Nanobody substitutions against a bacterial DUF2442 domain-containing protein

A protein surface built mostly from β-strands poses an awkward chemical problem: nonpolar side chains, charges and backbone polar groups lie close together, and a binder must cover the first without stranding the others away from water. The target here, a bacterial DUF2442 domain-containing protein, offers such a site. All structures and binding outcomes below are computed, and none is measured.

Target sequence: MIEVTAVKPRSEYRLLVTFSNGEDKHFDMRPYLHYPVFQKLENPGFFALASVDYGTVTWPGDIDIAPETLFIKGTPA

Starting nanobody: QVQLVESGGGLVQAEGSLRLSCLVSGDFSDVFSIGWYRQAPGKQREFVARITSGGRKQYADSVRGRFTISKDNSKKTLYLQMGSLQPEDTAVYYCRLLDDNEYWGQGTQVTVSS

The two are predicted to dock like this:
């Protein structure tokens, strides 16, 4: 089971993410912002509140994204 | 601009110990991730150990319990204490710093003889 271990929010809705297997990924959140659950992330100040909880990236209000999505769709850092 | 310089590699007998150092020129204390990777001849570079922001340490399964990563912020130096060394640990060991940008050192050779 892959888990997120650290996250750094970047400009243009990108995330830098470290994983439990030692890999790091850049992830572009923009393709996902059209989903209702992620619409608050369009506010850059809110996006910047990304943190690690429950082994993945989360935002206030129980907004999260599956660690497998971050890993599979991310690009090597 | 960051430069990484590894040192401390060498030839050591199996079951021996070695301490690697990585001196960092530039920002060190609050970097997102700093760690060690290694590459044996003909193999892909693999993760060994790292420290992420907040001080959390992470190890590859193959080295857990034998290697210890640490850093000294005042000396801007990352360390890898390697114990119970085996021939399979033979590789070039690289220091890597990841923050806004990715930086690699030139590597230091570790050779473990049987």

Numbering is sequential along each chain, without an antibody scheme. Each step makes substitutions in the reference, the best nanobody so far.

1. Phe32→Pro, in CDR1. Of the two, the reference and the variant, the better predicted binder is the reference. Neither docks convincingly, so contacts cannot explain the difference. Proline restricts the backbone and removes an amide hydrogen, which may not suit this loop.

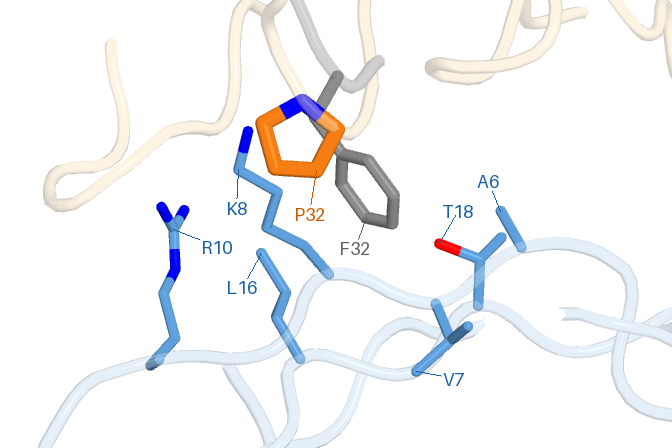
Phe32→Pro, with the old side chain gray, the new one orange, and target residues including Ala6, Lys8 and Leu16 blue. Here and below, any dashes link polar atoms that lie close in one sampled model; only those that persist from model to model count as bonds in the text.

2. For Leu98→Ile, in CDR3, predicted binding is lower. The side chain keeps its size but branches closer to the backbone. The complex is uncertain before and after, leaving the cause open, and Leu98 stays.

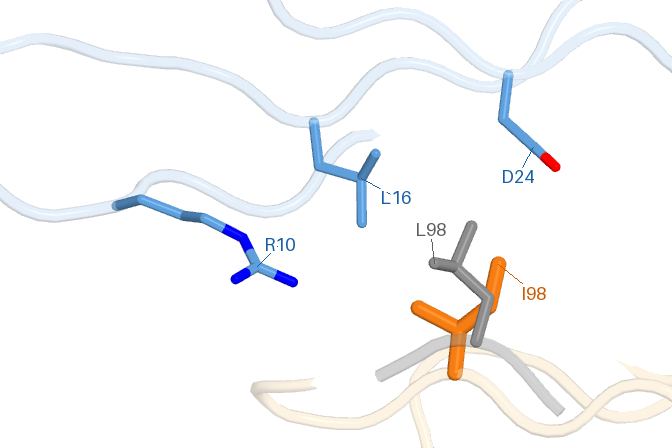
Leu98→Ile with target Arg10, Leu16 and Asp24.

3. Under Arg50→Tyr, in CDR2, modelled binding is worse. A flexible cation gives way to a neutral ring, but without a reliable pose for either design, no particular interaction can be blamed. The starting design remains the reference.

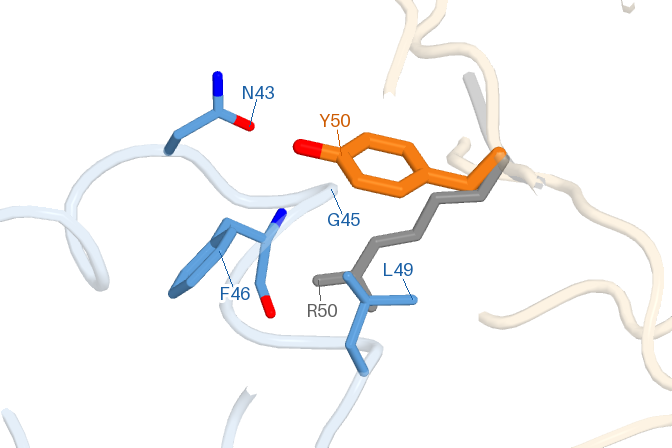
Arg50→Tyr with target Asn43, Gly45, Phe46 and Leu49, the old binder laid onto the variant's pose.

4. I'd call Leu98→Phe a winner for predicted binding. The nanobody now takes a well-defined position, with Phe98 against target Leu16, Asp24, His26 and Ala77. A broad, flat ring plausibly covers this patch better than either leucine or isoleucine. The variant becomes the reference.

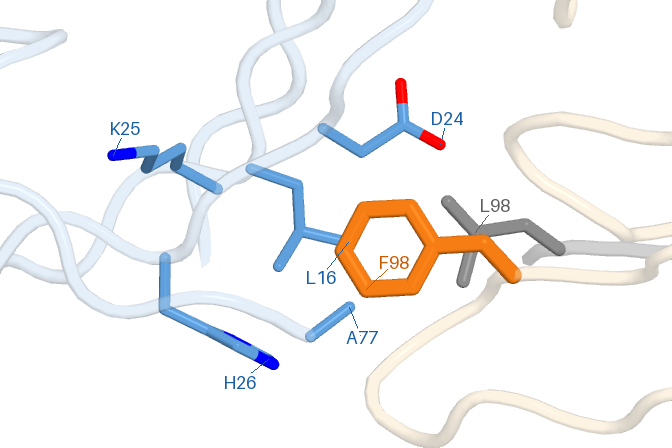
Leu98→Phe with target Leu16, Asp24, His26 and Ala77.

5. With Thr52→Lys/Phe98→Leu in place, predicted binding falls. In the reference, Thr52 of CDR2 rests on target Ala6 and Phe98 covers the patch around target Leu16; the variant has no dependable pose. Undoing step 4 is a likely cause, although the lysine's share cannot be separated. Neither substitution is kept.

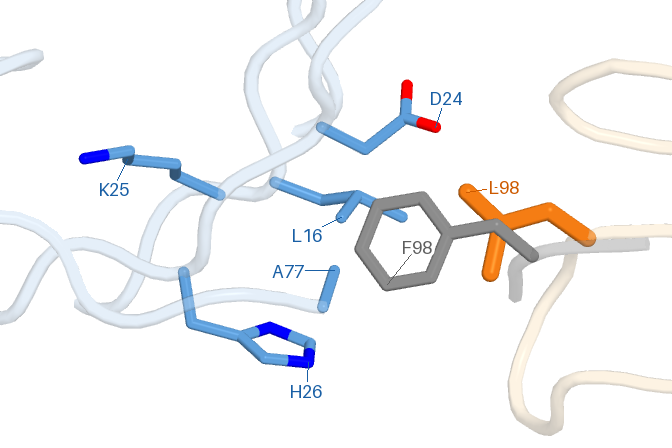
Phe98→Leu with target Leu16, Asp24, His26 and Ala77.

6. If the binder undergoes Gln58→Tyr/Arg96→Tyr, its complex is expected to form much less readily. Gln58 in CDR2 hydrogen-bonds to target Thr5 and the backbone of Phe19 and Ser20, while Arg96 in CDR3 forms a salt bridge with target Asp24. Tyrosines probably cannot reproduce this polar arrangement, and docking becomes uncertain. Either substitution could be responsible, and both are dropped.

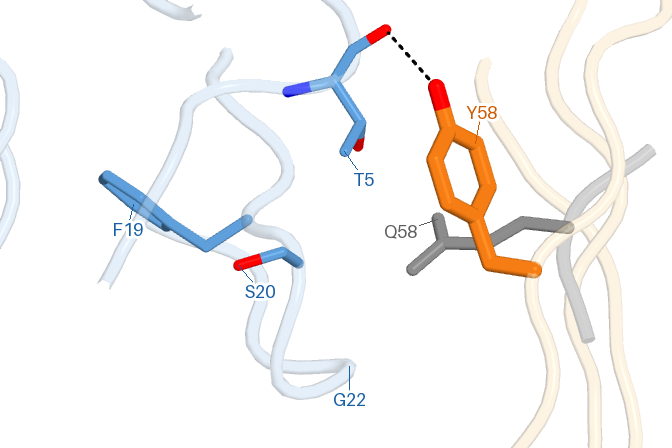
Gln58→Tyr with target Thr5, Phe19, Ser20 and Gly22.

7. Between the reference and the Phe32→Ile/Arg50→Tyr variant, the better predicted binder is by far the reference. Its Phe32 lies across target Ala6 to Lys8 and Leu16 to Thr18. Its Arg50 rests on target Thr18 and Gly22, hydrogen-bonds to the backbone of Phe19 and Gly22, and pairs with Asp24. The variant cannot be placed reliably. Step 3 casts suspicion on the tyrosine, but this pair alone cannot settle the matter.

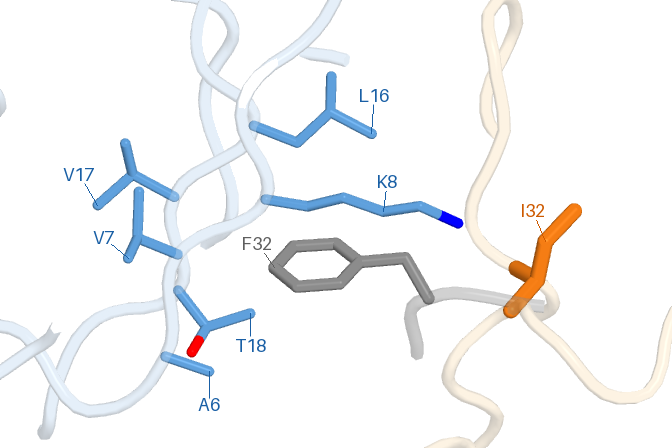
Phe32→Ile with target Ala6, Lys8, Leu16 and Thr18, the variant laid onto the reference pose.

8. For Arg56→Ser/Asp100→Tyr, computed binding is much lower. Arg56 in CDR2 only grazes target Thr5, whereas Asp100 in CDR3 forms salt bridges with target Arg10 and Arg14 and a backbone hydrogen bond to His26. The variant lacks a settled pose and is discarded. Losing the acid seems the likelier cause, though it is not isolated here.

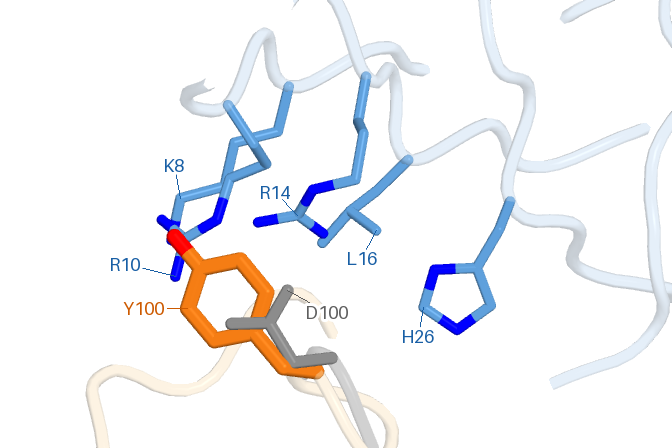
Asp100→Tyr with target Arg10, Arg14 and His26, the variant laid onto the reference pose.

9. Under Ser53→Ile, in CDR2, predicted binding is far worse. Ser53 has no persistent contact with the target, yet replacing it leaves the complex ill defined. The contacts do not explain this, and the reference stands.

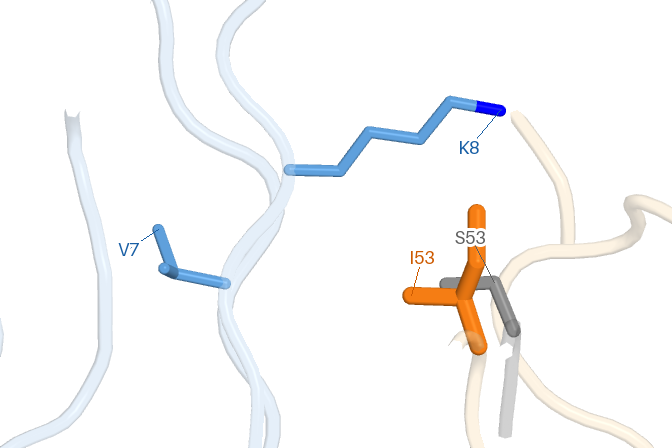
Ser53→Ile with target Val7 and Lys8.

10. I'd call Ser33→Asp/Arg96→Ser a heavy loser for predicted binding. Ser33 in CDR1 brushes target Thr18 and Asp24, and binder Arg96 pairs with that same aspartate. Together the substitutions add a negative charge and remove a positive one near a target acid, so repulsion may be why no clear pose emerges. Neither is retained.

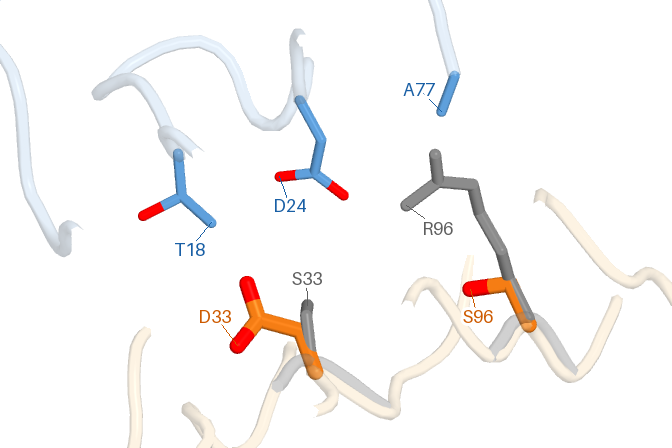
Ser33→Asp/Arg96→Ser with target Thr18, Asp24 and Ala77, the variant laid onto the reference pose.

11. With Asp99→Pro in CDR3, modelled binding falls sharply. Asp99 forms a salt bridge with target Lys8, while the variant has no trustworthy placement. Proline removes the charge and may also distort the loop beside binder Phe98. Asp99 stays.

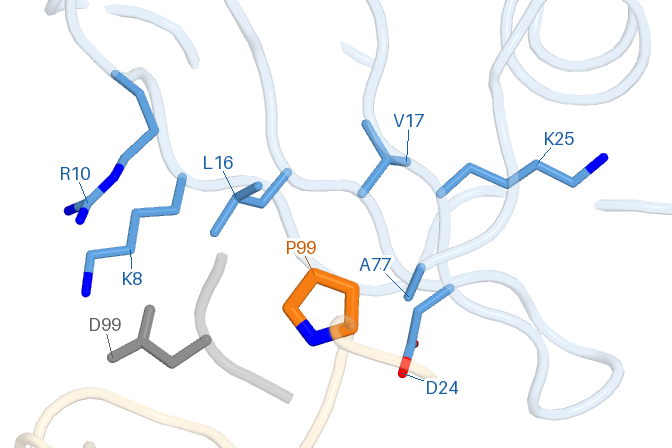
Asp99→Pro with target Lys8, Arg10, Leu16 and Asp24, the variant laid onto the reference pose.

12. If the binder undergoes Ser33→Gly/Asp99→Glu, the complex is predicted to form far less readily. Docking is again unresolved. Glutamate keeps the charge that pairs with target Lys8 but reaches farther, while glycine may loosen CDR1 where the serine skims target Thr18 and Asp24. Either could be responsible, and the reference is unchanged.

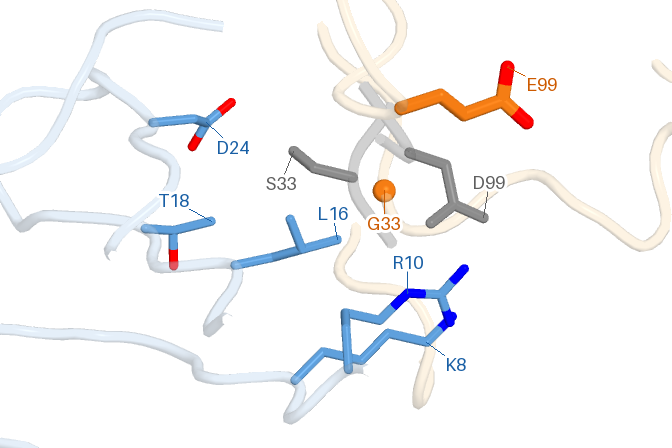
Ser33→Gly/Asp99→Glu with target Lys8, Arg10, Thr18 and Asp24, the variant laid onto the reference pose.

13. Of the reference and the Gln58→Asn variant, neither is the clearly better predicted binder. The shorter amide rests against target Thr5 but gives up the hydrogen bonds to it and to the backbone of Phe19 and Ser20. Those bonds therefore seem dispensable, suggesting that step 6 suffers from tyrosine's bulk or the loss of binder Arg96. Gln58 is retained.

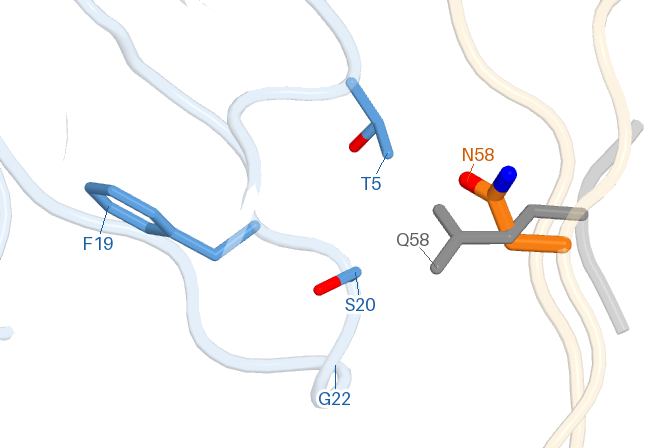
Gln58→Asn with target Thr5, Phe19, Ser20 and Gly22.

14. For Asp30→Glu, in CDR1, predicted binding is lower. Asp30 makes only glancing contact with target Lys8. The variant docks differently, with Glu30 hydrogen-bonded to target Thr69, so the result cannot be read as a simple local change. Asp30 stays.

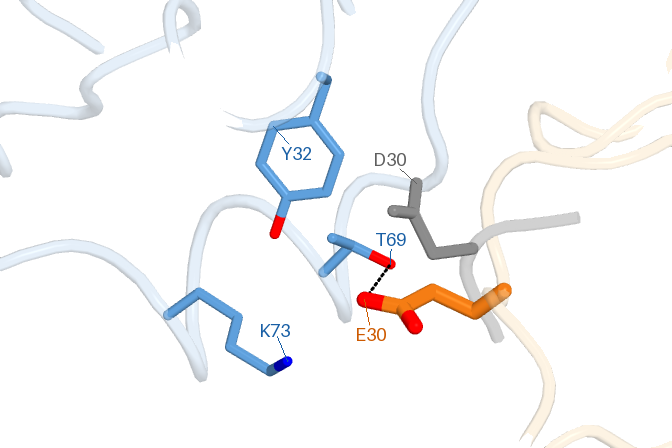
Asp30→Glu with target Tyr32, Thr69 and Lys73, the old binder laid onto the variant's pose.

15. Under Phe32→Ile alone, computed binding is better. Isoleucine keeps the packing against target Ala6, Val7, Lys8, Leu16 and Thr18, giving up Val17. Binder Asp30 gains a backbone hydrogen bond and a salt bridge to target Lys8, and binder Thr52 reaches target Thr18. A smaller hydrophobe may let its neighbours settle closer without proline's backbone restraint. This result also points to Arg50→Tyr as the liability in step 7. Ile32 is carried forward.

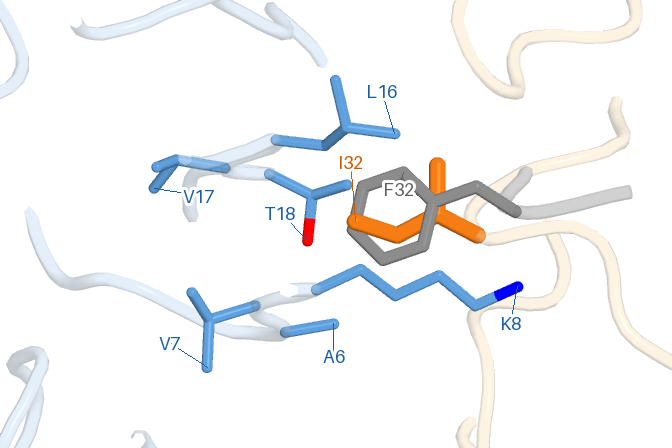
Phe32→Ile with target Ala6, Val7, Lys8, Leu16, Val17 and Thr18.

16. I'd call Asp100→Ser a loser for predicted binding, by a wide margin. Asp100 lies against target Arg10, pairs with Arg10 and Arg14, and makes a backbone hydrogen bond to His26; with serine, the pose is uncertain. Small serine and, in step 8, large tyrosine both accompany a steep loss, which suggests that charge matters here. The aspartate stays.

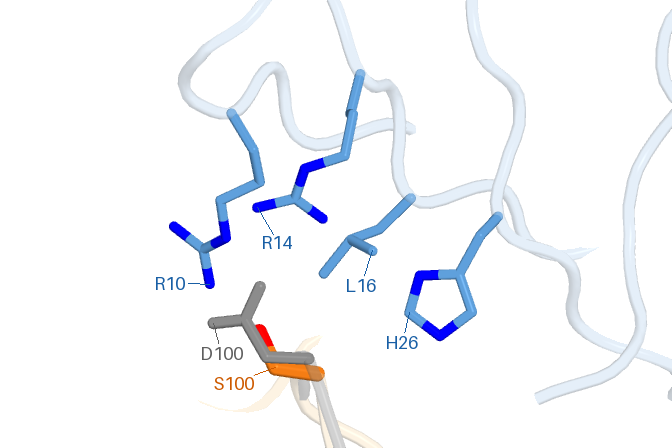
Asp100→Ser with target Arg10, Arg14, Leu16 and His26.

17. With Thr52→Leu/Lys57→Leu in CDR2, predicted binding rises. Leu52 keeps threonine's contacts with target Ala6 and Thr18 and adds Thr5, while the nanobody's framework Phe47 now meets target Asn21. Binder position 57 has no lasting contact before or after. Wider nonpolar coverage by Leu52 is a plausible explanation, but neither substitution is tested alone. Both enter the reference.

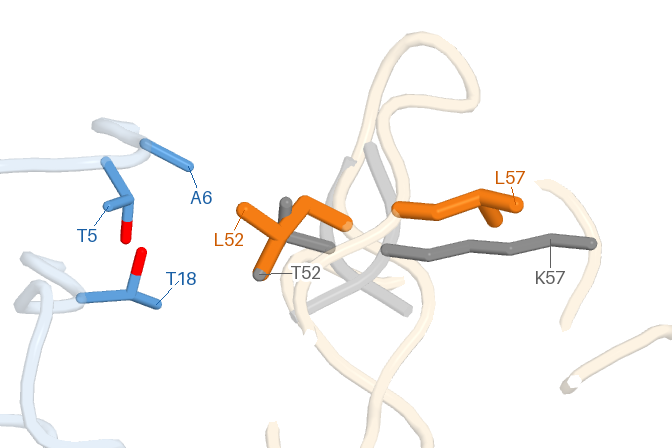
Thr52→Leu/Lys57→Leu with target Thr5, Ala6 and Thr18.

18. If the binder undergoes Ser53→Ile/Arg56→Lys, its complex is expected to form more readily. Where Ser53 only brushes target Ala6 and Lys8, Ile53 packs against Lys8. Lys56 turns arginine's faint contact with target Thr5 into a hydrogen bond to its backbone. Binder Asp30 loses its salt bridge to target Lys8, and binder Asp100 its backbone hydrogen bond to target His26. The contrast with step 9 suggests that Ile53 depends on context, whether Lys56 or the substitutions adopted in between. The pair is kept.

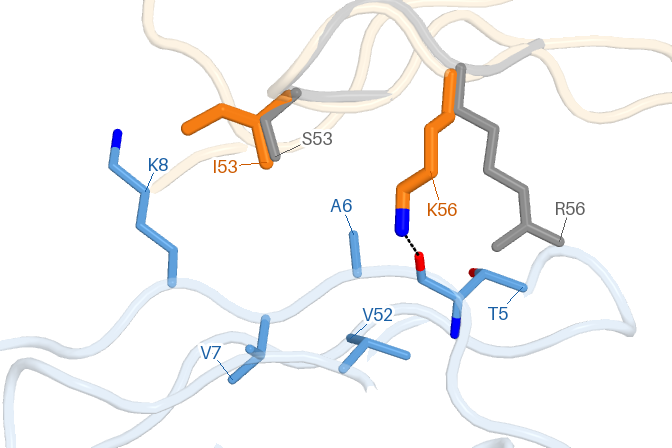
Ser53→Ile/Arg56→Lys with target Thr5, Ala6, Val7 and Lys8.

The best design overall carries Phe32→Ile/Thr52→Leu/Ser53→Ile/Arg56→Lys/Lys57→Leu/Leu98→Phe. It has a confidently modelled interface and is predicted to bind far better than the start.

Final sequence: QVQLVESGGGLVQAEGSLRLSCLVSGDFSDVISIGWYRQAPGKQREFVARILIGGKLQYADSVRGRFTISKDNSKKTLYLQMGSLQPEDTAVYYCRLFDDNEYWGQGTQVTVSS

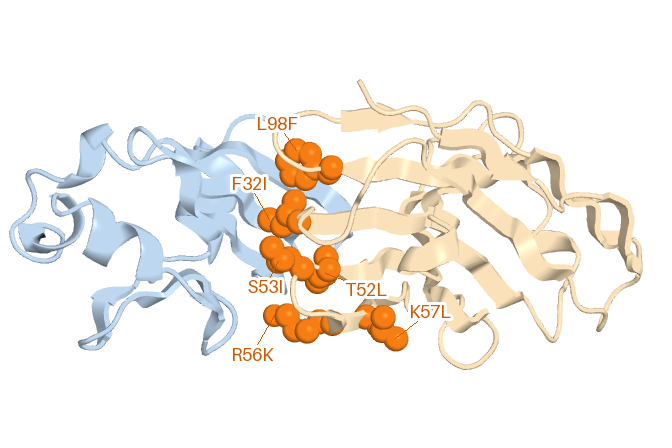
The whole final complex, with the target pale blue, the binder pale orange, and side chains that differ from the start as orange spheres.

For this target, the predictions favor nonpolar packing across the strands. Binder position 98 prefers phenylalanine over leucine or isoleucine for the patch around target Leu16 and His26. Aliphatic side chains suit the stretch formed by target Thr5 to Lys8 and Thr18: Ile32 helps on its own, while Leu52 and Ile53 are supported only as members of pairs.

Around that packing, the predictions favor matched charges. Binder Arg50 and Arg96 meet target Asp24, binder Asp99 meets target Lys8 and Arg10, and binder Asp100 also meets Arg10. Binder Tyr37, Arg50, Lys56 and Gln58 hydrogen-bond to the target backbone, although asparagine serves about as well at 58.

The changes to avoid, on these predictions, are proline at binder positions 32 or 99, tyrosine at 50, loss of the acid at 100, and probably a shift toward negative charge near target Asp24. Even lengthening aspartate to glutamate is disfavored at binder position 30 and suspect at 99.